Q: This site mixes greasy helix and strand surfaces with charges of both signs. How does an antibody Fv satisfy both? The target is a polymerase beta nucleotidyltransferase domain-containing protein from Methanomicrobia.

Target: MINIEEKTDLEKIVNAALKEISSVESIYLFGSIAKGEENKKSDYDIAVIVREYPEKDLDKIARIRYSLLRKIKRPLEVLLIGMDDLEYSSPFLYEIYHASRLLYGTDILIRCKNIVENIRPIIAEGNKVGYHV

Starting Fv: VH: QVQLQQSGPELVKPGASVKISCKASGYTFTVSTMSWVKQRPGEGPEWIGRIRPNDGRTSSTGKFKDKATLTADKSSNTAYIHLSSLTSEDSAVYFCARLILTDGEDYWGQGTTLTVSS VL: DIQMTQSPASLSASVGEAVTITCRLSENTYSYVAWYQQKQGKSPQLLVYRTSNLAEGVPSRFSGSGSGTQFSLKINSLQPEDFGTYYCQHEDYDIDTFGGGTKLEIK

Co-folded model of the target and the binder:
């Protein structure tokens, strides 16, 4: 469950991403918080889906993180994903399709169902160690 | 508290244009899209389109692409729908809505009645 | 654009009965369906989102289900406040579409 403080933080994160990146199509929360498996040390894991990769993308990510320093309650991790990259199967696509929450824009991951259904996790000794893609 | 306040009712002549406003408060205007919905008396709602206030990008159905123009003013937290070349078929109530369907949240304006009469 | 066919167009039922309303999409978009209730003179209000999730404060007698091109809203044990008009809504990547509605009247 995302509480009021986390909702406020997520709104600040979305606003910061939109100020730095003009080509944003959608923004998703993923990782432990999206799964309901978080603890007090868990990060905000944010996927920013872009229509095209911006120039100086690492600098823009750094500015997003810096602009939120001491303004949000959890560490922030930001991942940029191009829309064209959603047309290919990947372990990351499997994970965000199954456990993510749309924060901004259109829910474009719903179009990925066919691709994701052909991705299978690899289990060794009871733990996930990879994916069959 | 999220609120969407729409402009008042409009009575206009065929062939004219009208601009309906939707002022948002209680959230950061640029972090959501805003939808517009048409509803004629006795009929169901009809989705017109949506706007992303942050960058002005819009989506609309083919039926409304030449009828409605969606805009947003970030400085006043206001979304607009501009309806042109009005006919009696455009007489309806128009709603703005902030729909966060992945979270199960919906917020609606009070509606604006448009009457097109000669 | 995706077409939605909602059925039945109208339905009469008694308090305490169960009813099911359906919504059919013209093609499988791998998307979700939302359900709304609308009282006369008011805006629609969300009941169900992402096919099967209840919106905040919606009674558990409401349930949504479906996949592919066929979706349903079920109301178990109708209450007097449940009479009104119900609409499905499809969310595509770019375009959202409403169904034509089902008017639920007291018998």

A: Every structure and outcome here is computed, not measured. Numbering runs sequentially along each chain. Each trial changes the template, meaning the best design so far.

Q: I'm curious whether heavy-chain R57→E leaves the target bound more firmly.

A: No, far less firmly, by prediction. In CDR-H2, R57 lies against target R51 despite their like charges. Glutamate looks complementary, yet no reliable pose emerges, so charge alone is a poor guide.

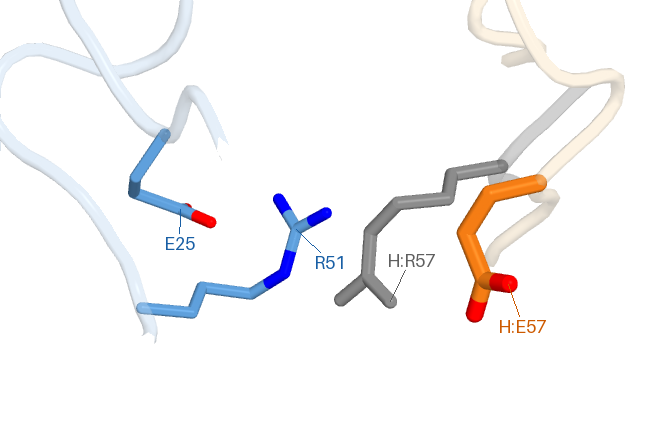
Heavy-chain R57→E, overlaid on the earlier pose near target E25 and R51, with the old side chain gray, the new orange and the target blue. In every panel, a dashed line is a polar contact in that particular model; some don't hold up in repeat predictions, and the text doesn't count them.

Q: Would you keep or drop heavy-chain R52→I?

A: Either way; predicted binding hardly shifts, so the template stays. Arginine pairs with target E25 and hydrogen-bonds to T106 and the V24 and E25 backbone. Isoleucine instead meets target Y104 and G105, while heavy-chain R57 takes over the backbone bonds, perhaps compensating.

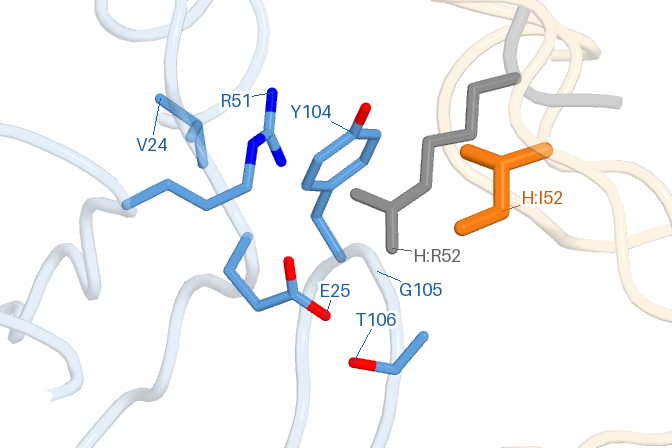
Heavy-chain R52→I near target V24, E25 and Y104.

Q: Would light-chain S31→G disrupt binding?

A: No, it enhances predicted binding and enters the template. Both residues only graze target I110 from CDR-L1, so contacts don't explain the gain.

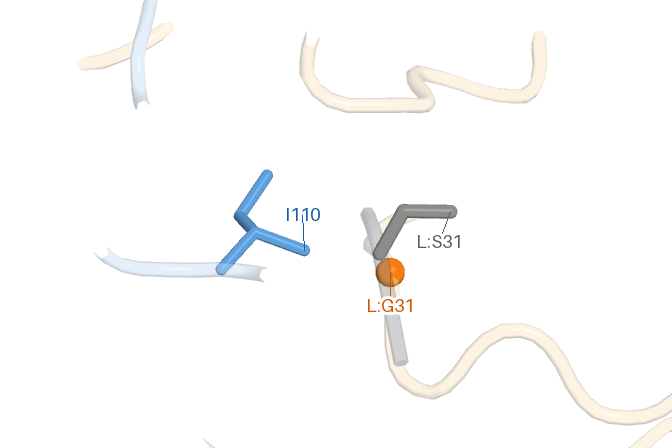
Light-chain S31→G beside target I110.

Q: Do heavy-chain N54→F and R57→D strengthen binding?

A: No, modelled binding weakens. Phenylalanine keeps asparagine's contact with target L18 and adds K19, but aspartate loses arginine's hold on target R51. Either swap could be responsible.

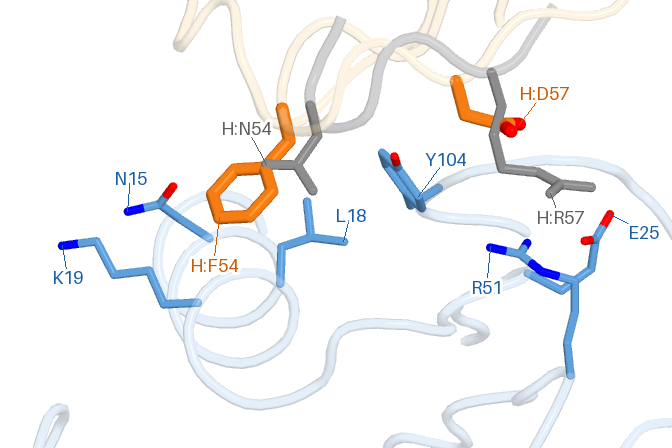
Heavy-chain N54→F and R57→D near target L18, K19 and R51.

Q: Is the target held more firmly with heavy-chain Y27→S and light-chain Y30→N?

A: No, less firmly in the prediction. Serine loses a faint touch on target E11, and neighbouring heavy-chain contacts with target E11 and N15 disappear. Tyrosine 30 rests against target K113 and N114; asparagine meets I110 and K113 and bonds to the R111 backbone, apparently without offsetting the losses.

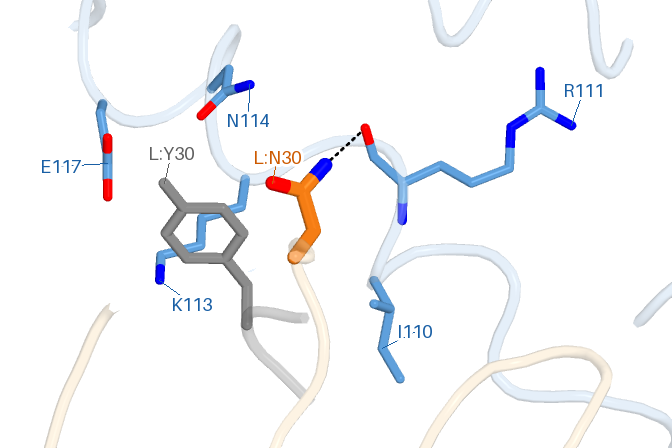
Light-chain Y30→N near target I110, R111 and K113.

Q: Keep or drop light-chain D92→G?

A: Keep it in the template; predicted binding improves. The CDR-L3 aspartate has no stable target partner, and glycine just brushes target I110. Shedding an unpaired charge near a greasy residue may help.

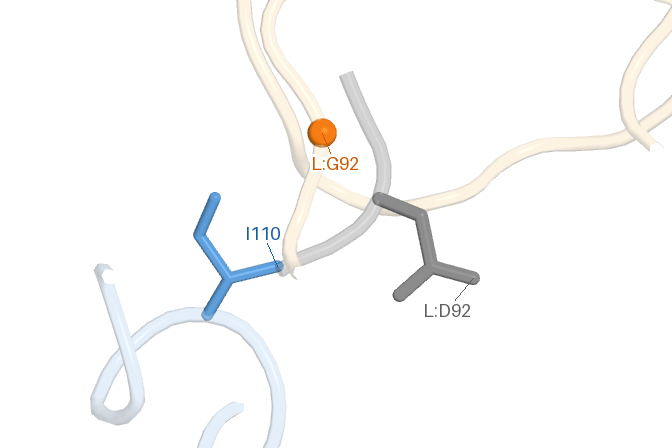
Light-chain D92→G beside target I110.

Q: Would heavy-chain T102→G disrupt binding?

A: Yes, severely, the prediction says. This CDR-H3 threonine nestles against target L102 and hydrogen-bonds to its backbone. Glycine has no side chain to do either, and the complex has no dependable pose.

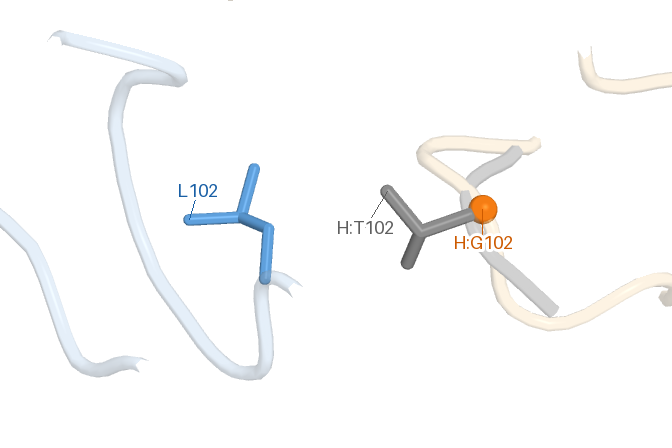
Heavy-chain T102→G, overlaid on the earlier pose beside target L102.

Q: Do light-chain G31→F and R50→W strengthen binding?

A: No, it is predicted to be much weaker. A ring replaces the glycine near target I110, and another removes CDR-L2's salt bridge to target D107. With no trustworthy pose, crowding and lost charge pairing both remain possible causes.

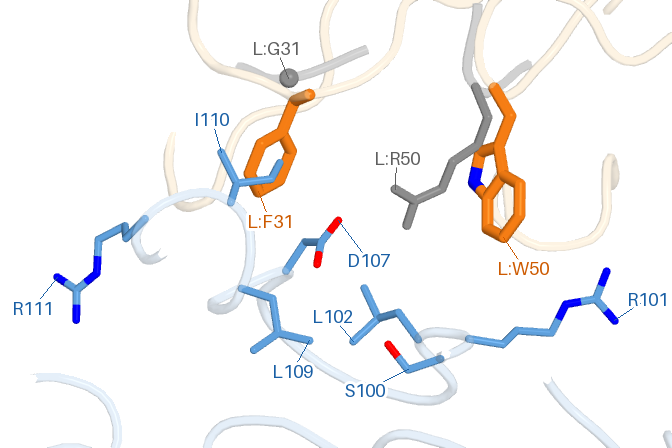
Light-chain G31→F and R50→W, overlaid on the earlier pose near target D107 and I110.

Q: I wonder whether heavy-chain T102→V gives a firmer hold.

A: No, about as firm in the model, so threonine stays. Valine gives up the bond to target L102 but lies against R101 and L103, while heavy-chain D103 gains a salt bridge to target K7. Given glycine's result, filling this space seems more important than the hydroxyl.

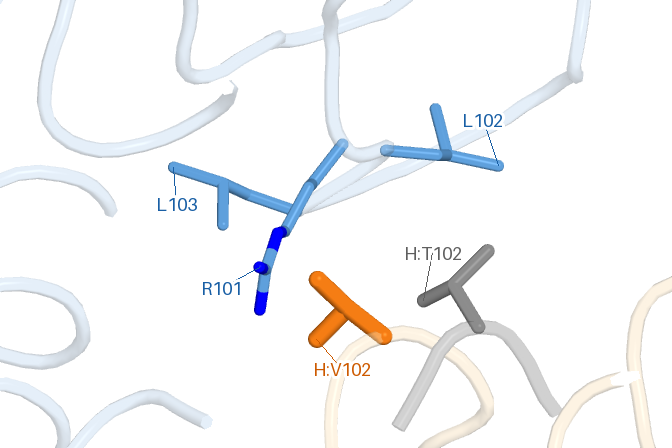
Heavy-chain T102→V near target R101, L102 and L103.

Q: Would you keep heavy-chain E105→L with light-chain N53→D?

A: Yes; predicted binding improves, and both join the template. Leucine abandons glutamate's salt bridge to target K7, and aspartate skims target M1, where asparagine had no lasting contact. Heavy-chain I100 now reaches target E11, and heavy-chain R52 trades its E25 salt bridge for a bond to target Y104. That rearrangement may help, but neither swap can be credited alone.

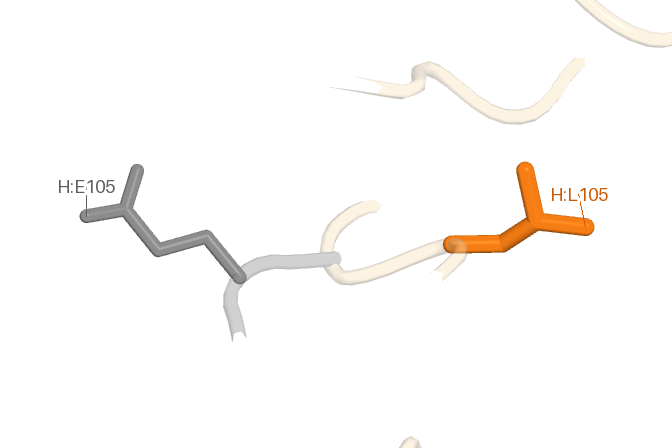
Heavy-chain E105→L, with the old binder overlaid on the new pose and no target residue close enough to draw.

Q: Would heavy-chain T30→D with N54→Y disrupt binding?

A: Yes, predicted binding falls sharply. Position 30 stays marginal, near target L18 and Y104. Tyrosine extends beyond target L18 to S22, V24 and Y104, and bonds to the I21 and S22 backbone. These added contacts don't explain the fall; burying charge or bulk might.

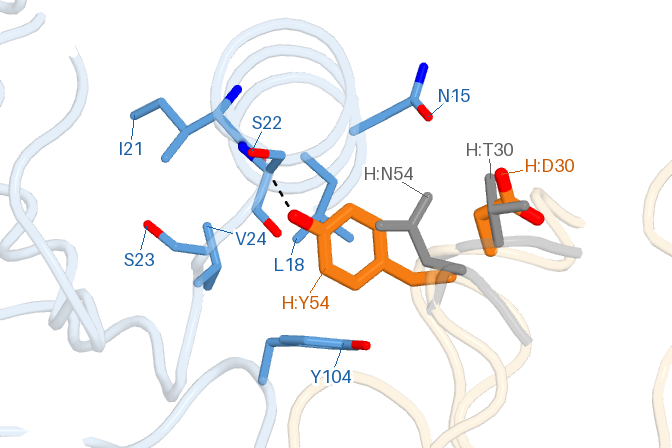
Heavy-chain T30→D and N54→Y near target L18, S22 and Y104.

Q: Does heavy-chain D103→Q strengthen binding?

A: No, computed binding weakens. Aspartate bridges target K7 and R101, whereas neutral glutamine merely leans on K7. Light-chain Y49 also loses its bond to that lysine. The negative charge appears to matter.

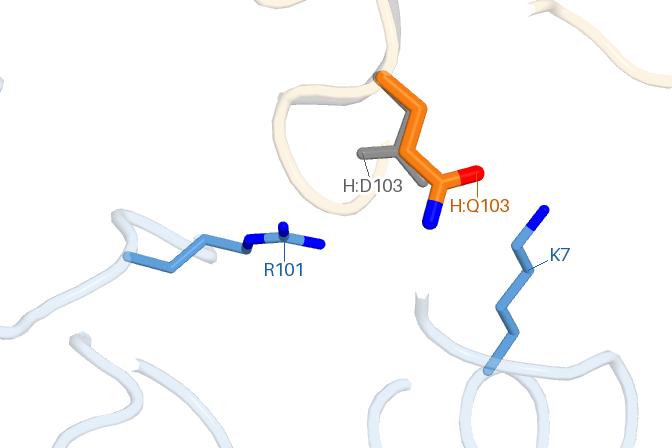
Heavy-chain D103→Q near target K7 and R101.

Q: Is the hold firmer with heavy-chain N54→F and R57→W?

A: No, it is expected to be far looser. Phenylalanine still meets target L18, but tryptophan loses the contact with target R51, and heavy-chain R52 loses bonds to target V24 and Y104. Together the rings may unsettle CDR-H2.

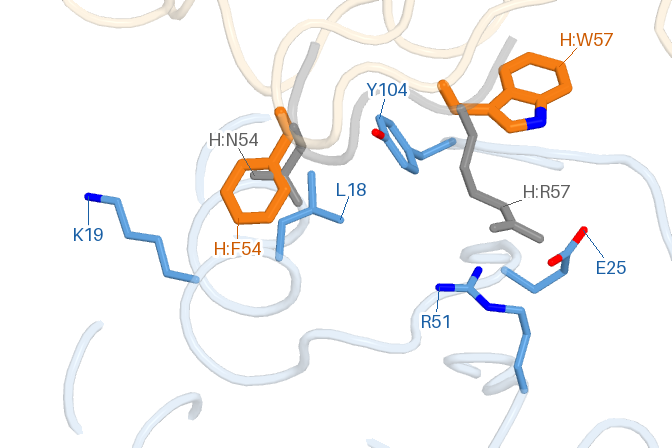
Heavy-chain N54→F and R57→W near target L18, R51 and Y104.

Q: Keep or drop heavy-chain N54→W?

A: Drop it; predicted binding suffers badly. Asparagine fits against target L18, while tryptophan yields no convincing pose. This lone swap suggests limited room, consistent with the other rings tried here.

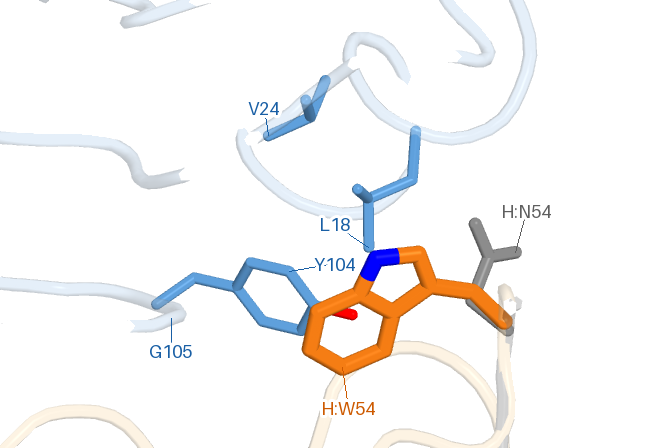
Heavy-chain N54→W, overlaid on the earlier pose near target L18 and Y104.

Q: Would heavy-chain T28→H with light-chain R50→D disrupt binding?

A: Yes, greatly, in the model. Histidine, like threonine, only brushes target N15. Arginine 50 now lies against target R101, and aspartate turns that like-charge contact into a salt bridge; heavy-chain R57 also pairs with target E25. The contacts look favourable and leave the loss unexplained.

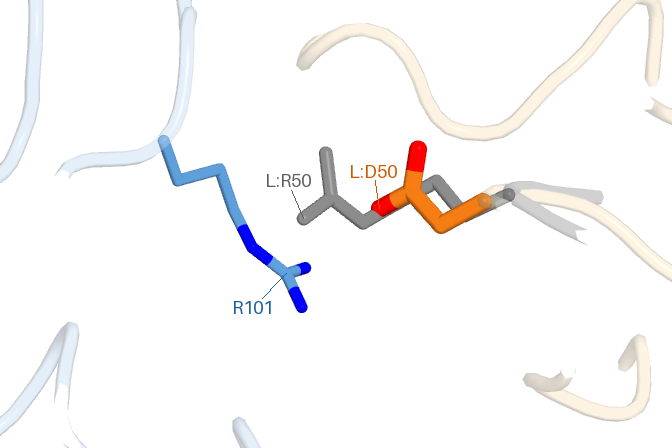
Light-chain R50→D beside target R101.

Q: Does light-chain Y93→N strengthen binding?

A: No, predicted binding stays about the same, and tyrosine remains. Its ring spans target T106, D107, I108, I110 and R111, with a hydrogen bond to R111. Asparagine touches only D107, bonding to its backbone, which may compensate.

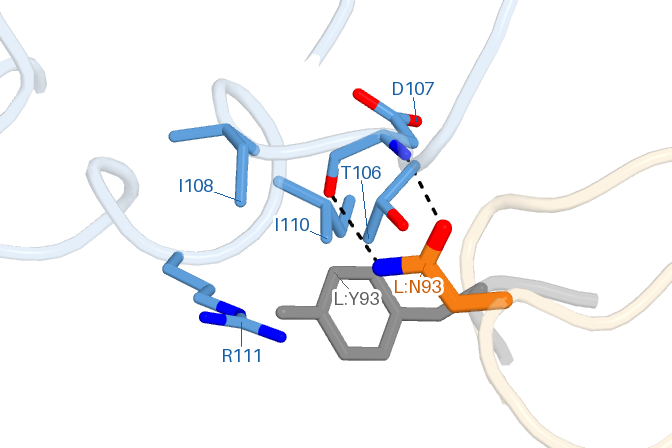
Light-chain Y93→N near target T106, D107 and R111.

Q: Which design comes out best?

A: The one carrying heavy-chain E105→L and light-chain S31→G, N53→D and D92→G. It is predicted to bind far better than the start, with a confidently modelled interface.

Final Fv: VH: QVQLQQSGPELVKPGASVKISCKASGYTFTVSTMSWVKQRPGEGPEWIGRIRPNDGRTSSTGKFKDKATLTADKSSNTAYIHLSSLTSEDSAVYFCARLILTDGLDYWGQGTTLTVSS VL: DIQMTQSPASLSASVGEAVTITCRLSENTYGYVAWYQQKQGKSPQLLVYRTSDLAEGVPSRFSGSGSGTQFSLKINSLQPEDFGTYYCQHEGYDIDTFGGGTKLEIK

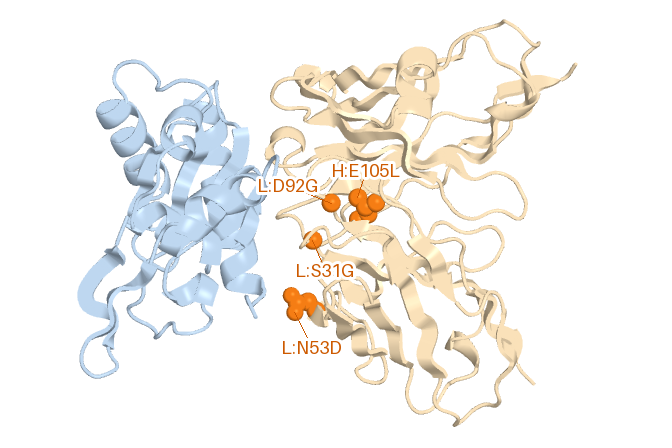
The final complex, target pale blue and binder pale orange, with side chains that differ from the start as orange spheres.

Q: What does this target want from a binder?

A: The predictions favor a CDR-H3 with greasy heavy-chain I100 and L101 against the target helix around E11, a compact branched residue at 102, and an acid at 103 between target K7 and R101. Elsewhere on the heavy chain, they favor a modest side chain at 54 beside target L18 and arginine at 57 against target R51. On the light chain, they favor glycines at 31 and 92 near target I110 and, less certainly, R50 and Y30. Heavy-chain R52 and light-chain Y93 make broad contacts, yet each tolerates the replacement tried.

Avoid rings at heavy-chain 54, glycine at heavy-chain 102, neutralizing heavy-chain D103, and reversing an arginine's charge simply because it faces another arginine.